Designing a minibinder against a bacterial methylated-DNA--protein-cysteine methyltransferase

Target sequence: MNEVQMKCETTIGTIFISATSDYITRIFWTKAPVSFVSLDSRTKEAILIKKAKKQIDEYLAGKRKEFDLPIFYEGTTFQKEVWRELCNIPYGKTINYSELAIKVKRPKAVRAVGSANGKNPLSIVVPCHRVIGKSGELSGYAGGVKIKEALLKLEGLK

Starting binder: SVSDFMVNFLEKNGFGFNADDYLDEFIVHIVEEEDFEDDDELFDLLDSMSDEEKEEFLEKHIPKFLELVKNQ

Co-folded model of the target and the binder:
């Protein structure tokens, strides 16, 4: 499986988008451990990365609320359950970590759920930024608190 | 930290470089098996233990946890 990444500039900073020929696999705030592909490339992977970049730019501009991208993520069964539930949090809504723990049927494991949320491999597209502390605390985001706050503000959640 | 101890413990007990990925699932397993109120209670208990006590406690949970992970 050929997995490649592209360094992408956005209005909130630099992101690194990884894809195979069929799926977007990573959206990171730092480099992934895979080869880079040039912007000029016409491979299936590069075309898919550019599609993701375009949709992310639309979202950051306030013109898109949902993503239409083929995504694939690897992880433990628990991690994937958490990330799947994140995808069910609508644009402009938040839940807290305790609510997420209940949704994945692990109400006693709030700390573990928070940790899995922070390990989300597809920033922005899988909306881990929509999970906040019970009192509104903004922690546990891979891109840092400032980016999480910006995404929430974009969605009207001040 | 307790989390670092647990990752190192998992590394030595069959998970190798994948240990960090399985930390959260191991926490869930222990909380449910020992019927803790929540994972904060588990962490408070582990933090009160010596390294030897932590190891002894965690070892009890490895056989069943390996079996559960194998079935994933």
């Amino acid at each position: 499986m050929n997995e490649v990444q592209m360094k992408c500039e956005t209005t909130i900073g630099t992101i690194f988008i990884s894809a195979t020929s069929d799926y977007i696999t990573r959206i990171f705030w730092t480099k992934a451990p895979v080869s880079f592909v040039s912007l000029d490339s016409r491979t299936k992977e590069a075309i898919l990365i550019k599609k993701a970049k375009k949709q992310i730019d639309e979202y950051l501009a306030g013109k898109r609320k949902e993503f239409d991208l083929p995504i694939f993520y690897e992880g433990t069964t628990f991690q994937k359950e958490v990330w799947r539930e994140l995808c069910n949090i609508p644009y402009g809504k938040t839940i807290n970590y305790s609510e997420l723990a209940i949704k994945v049927k692990r109400p006693k494991a709030v700390r573990a759920v928070g940790s899995a949320n922070g390990k989300n491999p597809l920033s922005i597209v899988v909306p881990c930024h929509r999970v906040i502390g019970k009192s509104g605390e903004l922690s546990g985001y891979a891109g840092g608190v400032k980016i999480k706050e910006a995404l929430l503000k974009l969605e009207g959640l001040k | 930290s307790v989390s670092d101890f647990m990752v190192n413990f998992l590394e030595k007990n069959g998970f190798g470089f994948n240990a960090d990925d399985y930390l959260d699932e191991f926490i869930v397993h222990i909380v449910e098996e020992e019927d803790f109120e929540d994972d904060d209670e588990l962490f408070d208990l582990l933090d009160s233990m010596s390294d030897e006590e932590k190891e002894e406690f965690l070892e009890k949970h490895i056989p069943k946890f390996l079996e559960l992970v194998k079935n994933q």

All structures and effects described here come from computation, and none has been measured in an experiment.

1. The binder's E11 and G16, in helix 1 and a loop, and I62 and L68, in helix 4, have no steady contact with the target. Assume E11K, G16K, I62F and L68K are introduced. Is binding predicted to drop? No, it is predicted to rise. The new residues make no steady contact either, although the binder's D21 gains a hydrogen bond to the target's Q79. The effect may be indirect and cannot be assigned to any one change. This mutant becomes the parent, the best design so far, on which further changes are made.

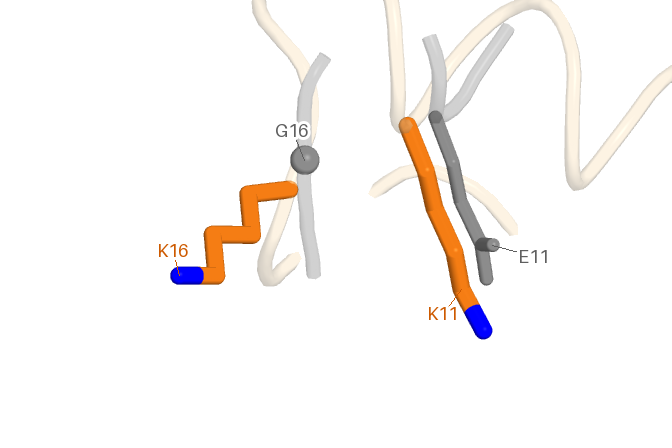
E11K and G16K, with old side chains gray and new ones orange; target residues, blue in these close-ups, are too distant to appear here. In every panel, a dashed line is a polar contact in that particular model; a bond that most other predictions lack is treated as absent in the text.

2. N13, in helix 1, has no lasting contact with the target. Is the N13Q mutant expected to bind worse than the parent? No, about equally. Glutamine keeps the amide, adds a little length and likewise stays off the target, so there is probably little to gain or lose. The parent is kept.

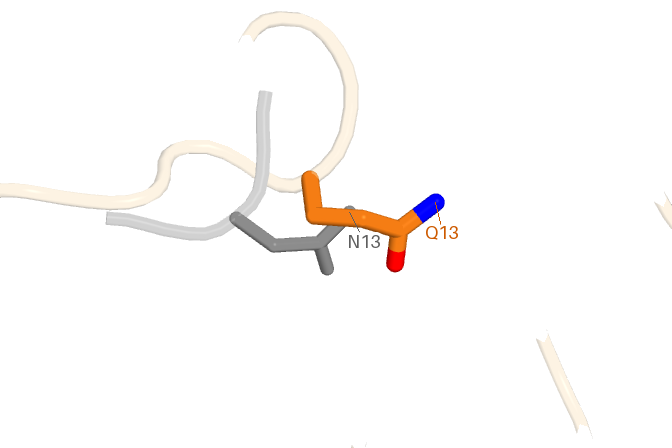
N13Q, with no target residue near enough to draw.

3. The backbones of D20 and F36 hydrogen-bond to the target's K119 and K108, respectively. In helix 3, F43 rests against the target's R111, while D39 bonds backbone to backbone with K108, lies against A109 and R111, and hydrogen-bonds to the backbone of R111 and A112. How do D20S, F36M, D39E and F43M together alter the interaction? It is predicted to weaken, so the parent stays. S20 and M36 keep their backbone bonds. E39 adds a bond to the backbone of the target's V110 but loses the one to K108, and M43 slips off R111. Either loss could matter, and a new contact between the binder's V28 and the target's A109 does not make up the difference.

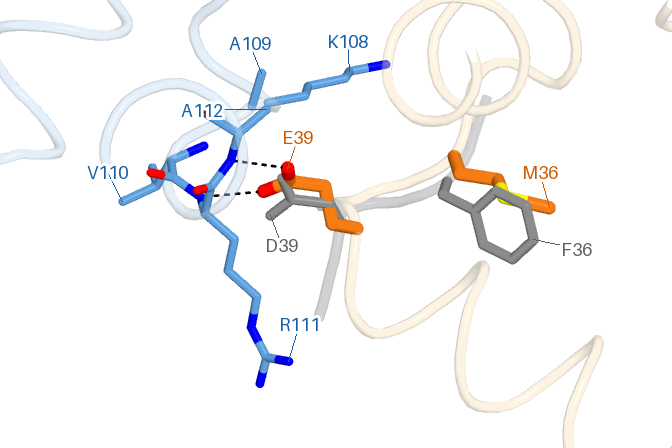
D39E and F36M beside target residues K108 to A112.

4. E32, in helix 2, forms a salt bridge with the target's R106. What is the impact of E32Q on binding strength? Predicted strength decreases, and the change is dropped. Q32 has no steady target contact. Glutamine is about the size of glutamate but neutral, so the negative charge is probably what holds this position to the arginine.

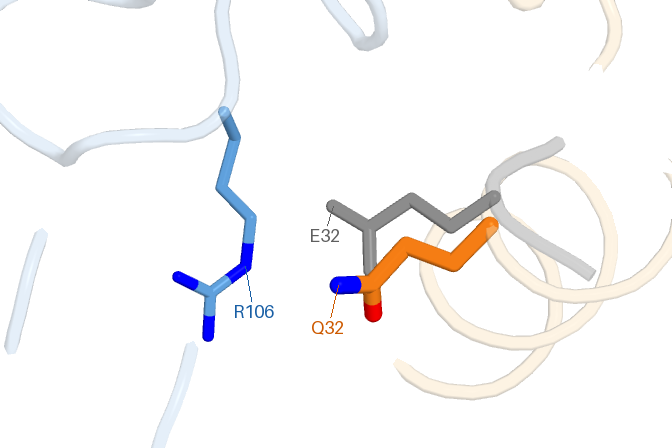
E32Q and the target's R106.

5. Loop residue F36 holds the target's K108 through its backbone, and D39 engages the stretch from K108 to A112. Do F36Q and D39S confer improved recognition of the target? No, predicted recognition worsens sharply, and the parent stands. The mutant has no reliable modelled position on the target. An aspartate can accept hydrogen bonds from exposed backbone NH groups at the start of a helix, as D39 appears to do at R111 and A112. Serine may be too short and weak a substitute, though F36Q could also contribute.

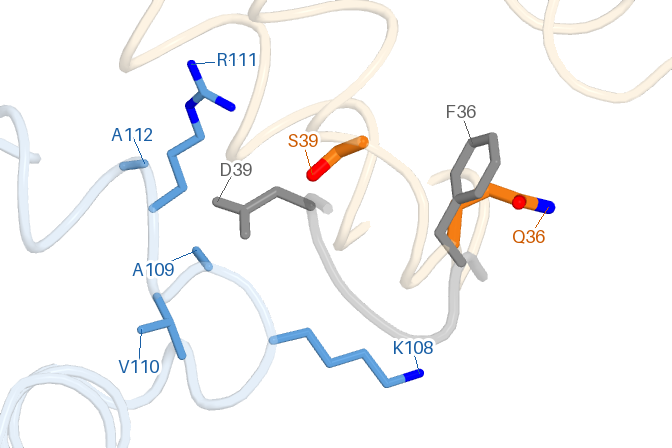
D39S and F36Q with target residues K108 to A112.

6. In helix 2, Y22 leans on the target's T76, and E25 hydrogen-bonds to T76 and the backbone of F78 while packing against F78. D35 grazes the target's K108, and D40 forms a salt bridge with its R111. Suppose Y22S, E25L, D35Y and D40Q are introduced. Is binding predicted to drop? Yes, steeply, and the mutant is set aside. S22 hardly reaches T76, L25 packs against T76 and F78 without hydrogen bonds, and Y35 has no steady contact. Q40 still touches and hydrogen-bonds to R111 but lacks the charge, and the binder's D24 loses its salt bridge to the target's K119. These polar losses probably add up.

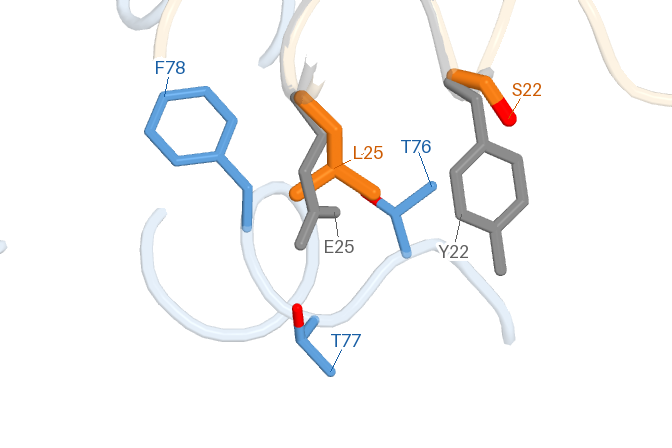
E25L and Y22S near the target's T76, T77 and F78.

7. D20 and F36 make backbone bonds to the target's K119 and K108, D39 grips its K108 to A112 stretch, and F43 lies on R111. Is a mutant with D20W, F36M, D39E and F43W expected to bind worse? Yes, worse, and the parent is unchanged. W20 and M36 keep the backbone bonds, W20 adds packing on K119, and W43 stays on R111. E39 still bonds to the backbone of A112 but no longer to that of K108 or R111. As in mutant 3, the longer acid may fit poorly, but it is not tested alone.

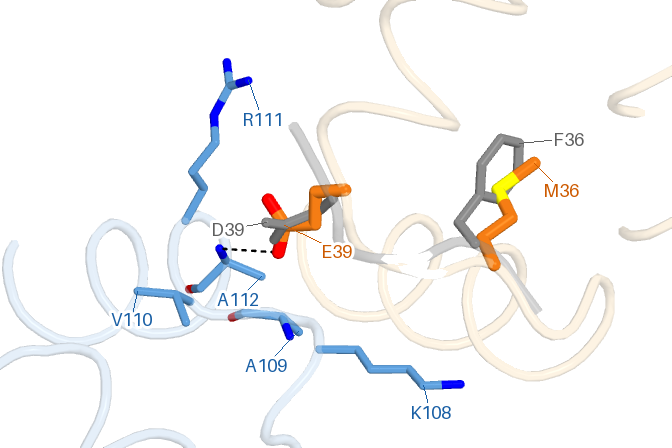
D39E and F36M against the target's K108 to A112 stretch.

8. Loop residue D38 packs against the target's K108, and Q72, the binder's last residue, hydrogen-bonds to the target's T77. How do D38P and Q72E alter the interaction? It is predicted to be greatly diminished, with no dependable bound arrangement, so neither change is kept. Proline removes a charge near the lysine and restricts the backbone just before D39, while glutamate lacks glutamine's side-chain hydrogen-bond donor. Either could be responsible.

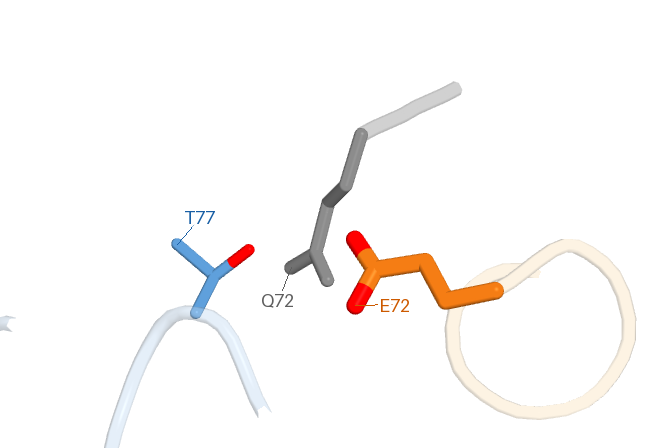
Q72E beside the target's T77, with the mutant laid onto the parent's pose.

9. D20 reaches the target's K119 through its backbone, whereas D39 uses both backbone and side chain along the target's K108 to A112. What do D20S and D39M do to binding strength? Predicted strength falls a long way, and the parent remains. The mutant cannot be placed on the target with confidence. Methionine cannot reproduce a carboxylate's hydrogen bonds, which makes D39M the likelier cause.

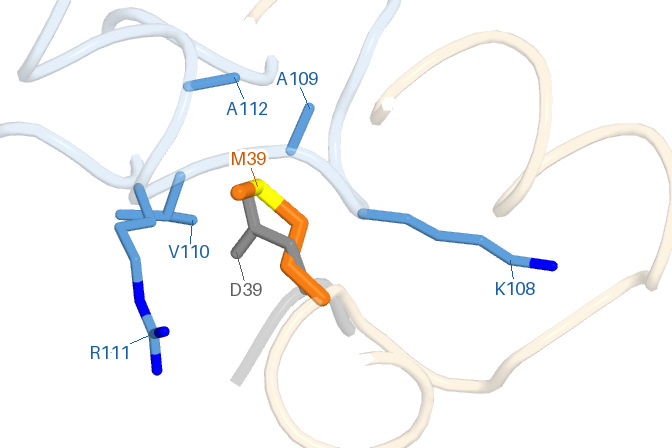
D39M and target residues K108 to A112.

10. In helix 2, D21 hydrogen-bonds to the target's Q79, while D24 packs against its F78 and A112, hydrogen-bonds to S115 and forms a salt bridge with K119. Loop residues E37 and D38 respectively brush and pack against the target's K108. Do D21E, D24N, E37A and D38S improve recognition? No, it is predicted to be far worse, and they are discarded. No convincing complex emerges. Removing acids that face lysines is a plausible cause, although the share of each change is unknown.

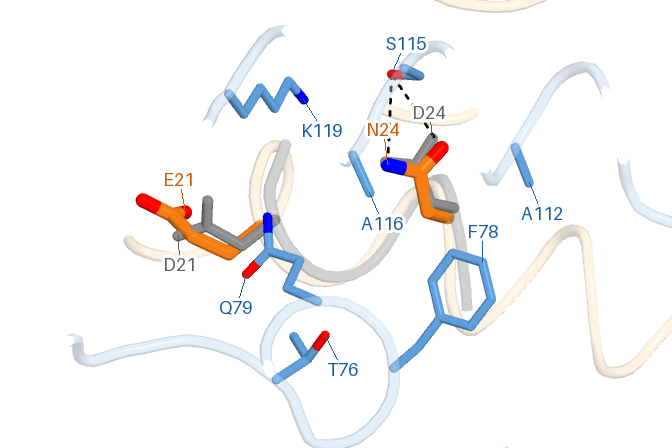
D24N and D21E among target residues including F78, Q79, A112, S115 and K119.

11. F43, in helix 3, lies against the target's R111. Assume F43Y is introduced. Is binding predicted to drop? No, it is predicted to rise, and this mutant becomes the parent. Y43 packs against the same arginine with no new hydrogen bond, so the contacts alone do not explain the gain. Aromatic rings pair well with arginine's flat, charged end, and tyrosine's slightly larger, more polar side chain may suit it better.

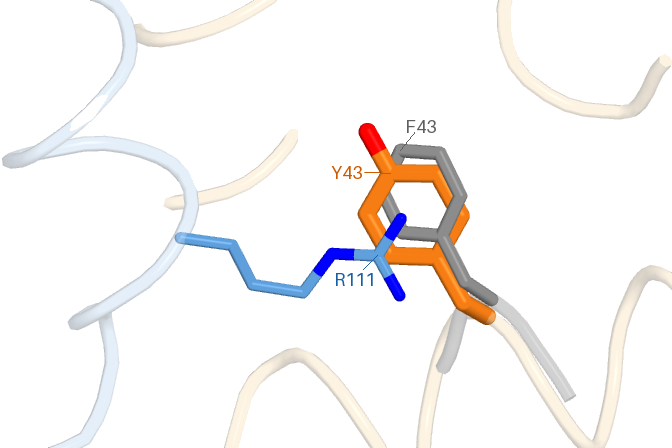
F43Y next to the target's R111.

12. The backbone of D20 bonds to the target's K119, and Y22 rests on its T76. Is the mutant with D20Q and Y22P expected to bind worse? Yes, much worse, so the parent is retained. Q20 only grazes the target's Q79 and K119, and P22 scarcely meets T76. The binder's D21 trades its side-chain bond to Q79 for a backbone one and gains a salt bridge with K119, while D35 and D38 lose their hold on the target's K108. Proline may distort helix 2 and shift the whole binder, though its effect is not isolated.

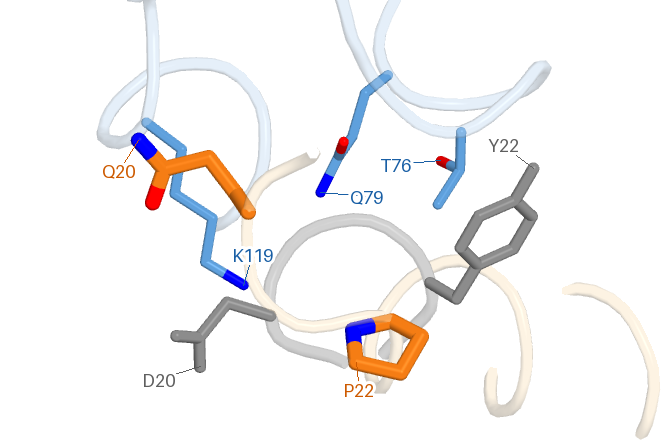
D20Q and Y22P near the target's T76, Q79 and K119, with the parent laid onto the mutant's pose.

13. D20, in helix 2, contacts the target's K119 through a backbone hydrogen bond. How does D20S alone alter the interaction? It is predicted to stay about level, and the parent is kept. S20 makes the same bond, which needs no particular side chain. This suggests that the losses in mutants 3 and 9 come from their other changes, pointing to D39M in mutant 9.

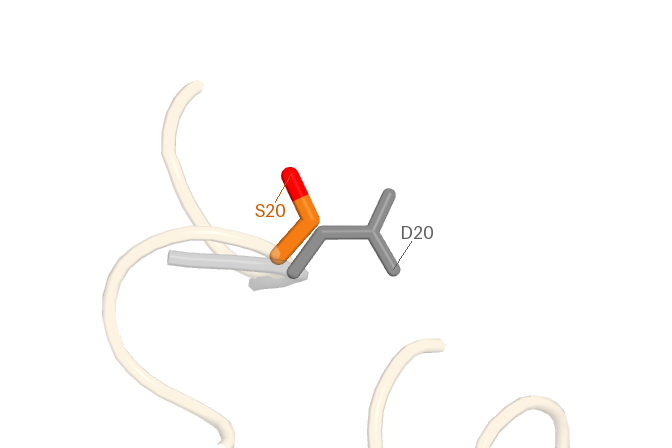
D20S, with no target residue close enough to be shown.

14. H29, in helix 2, has no steady target contact, and Y43 packs against the target's R111. What is the impact of H29Y and Y43W on binding strength? Predicted strength increases, and both changes pass into a new parent. Y29 stays clear of the target, W43 lies on R111, and the binder's D21 now also packs against the target's Q79. Tryptophan's broad rings may cover the arginine better, but an indirect effect of Y29 is possible. Its success here suggests that W43 is not the problem in mutant 7.

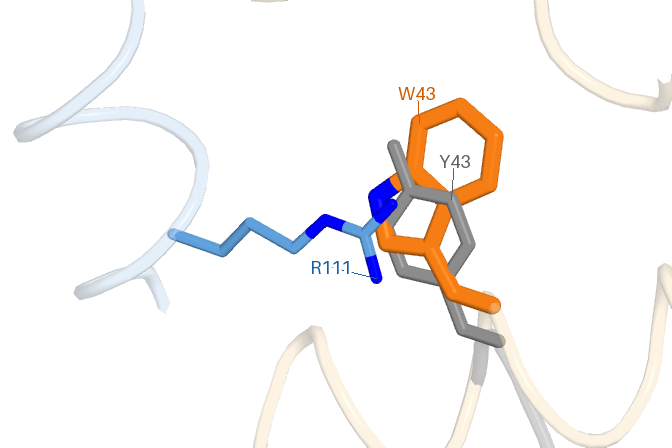
Y43W with the target's R111.

15. E25 hydrogen-bonds to the target's T76 and the backbone of F78. In the binder's loop, D35 forms a salt bridge with the target's K108, E37 brushes that lysine and D38 packs against it. Do E25L, D35W, E37L and D38L confer improved recognition? No, predicted recognition is far poorer, and the parent holds. The mutant finds no trustworthy placement. Hydrophobic side chains replace acids throughout, probably sacrificing both the bonds of E25 and the attraction to K108.

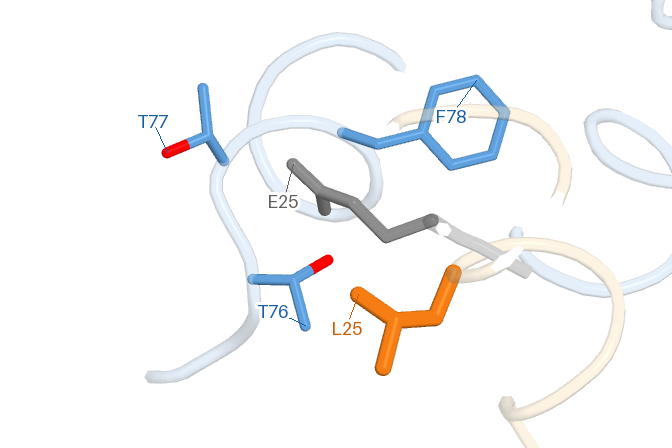
E25L by the target's T76, T77 and F78, with the mutant superimposed on the parent's pose.

16. N8, in helix 1, makes no steady target contact, and W43 covers part of the target's R111. Suppose N8E and W43F are introduced. Is binding predicted to drop? Yes, and the changes are not adopted. E8 stays off the target, F43 still lies on R111, and the binder's D40 gains packing there. The decline fits mutants 11 and 14 in suggesting that phenylalanine is the least suitable of these rings, although N8E may play a part.

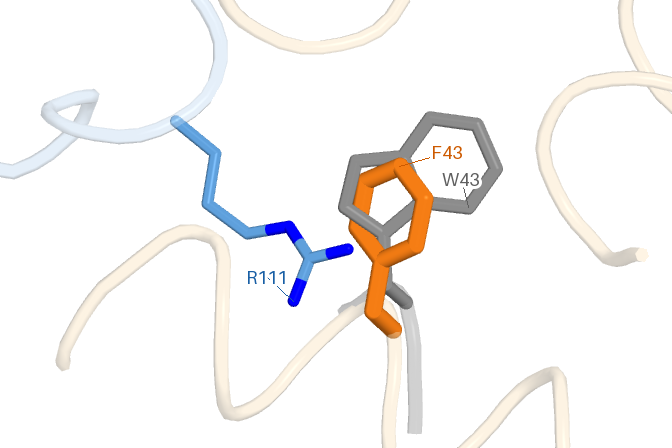
W43F beside the target's R111.

17. D21 bonds to the target's Q79, D24 to its S115 and K119, E25 to its T76 and F78, and D35 to its K108. Is a mutant with D21E, D24K, E25H and D35K expected to bind worse? Yes, far worse, and the parent stays. No bound pose is modelled with confidence. Lysines at binder positions 24 and 35 would turn salt bridges into likely repulsion, and the other changes may disturb the neighbouring hydrogen bonds.

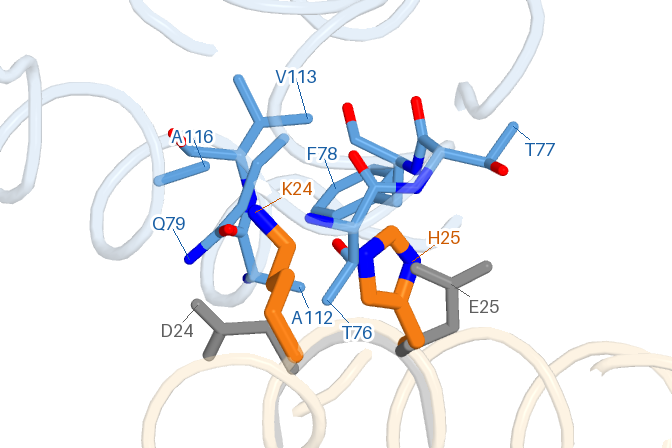
D24K and E25H near target residues including T76, F78, A112 and A116, with the mutant laid onto the parent's pose.

The best design overall is mutant 14, predicted to bind far better than the start. It carries E11K, G16K, H29Y, F43W, I62F and L68K, and its interface is modelled with confidence.

Final binder: SVSDFMVNFLKKNGFKFNADDYLDEFIVYIVEEEDFEDDDELWDLLDSMSDEEKEEFLEKHFPKFLEKVKNQ

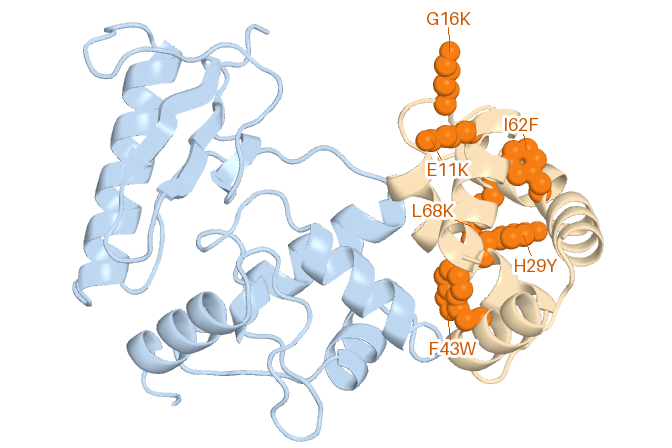
The final complex, with the target pale blue, the binder pale orange and the side chains that differ from the start as orange spheres.

The predictions favor an acidic binder face against this target's lysines and arginines: D24 for K119, E32 for R106, D35 and D38 for K108, and D40 for R111. Of these, only E32 is tested alone. They also favor aspartate at binder position 39, against the target's backbone from K108 to A112, since every mutant replacing it fares worse. Position 43 does best with a large aromatic side chain on R111, tyrosine over phenylalanine and probably tryptophan over both.

Along helix 2, the favored designs keep D21 and E25 for hydrogen bonds to the target's Q79, T76 and F78, and Y22, V28 and V31 for packing, while the terminal Q72 bonds to the target's T77. Binder position 20 works through its backbone and tolerates serine. The predictions argue against replacing the interface acids with neutral, hydrophobic or positive residues, and, less certainly, against proline at binder positions 22 and 38.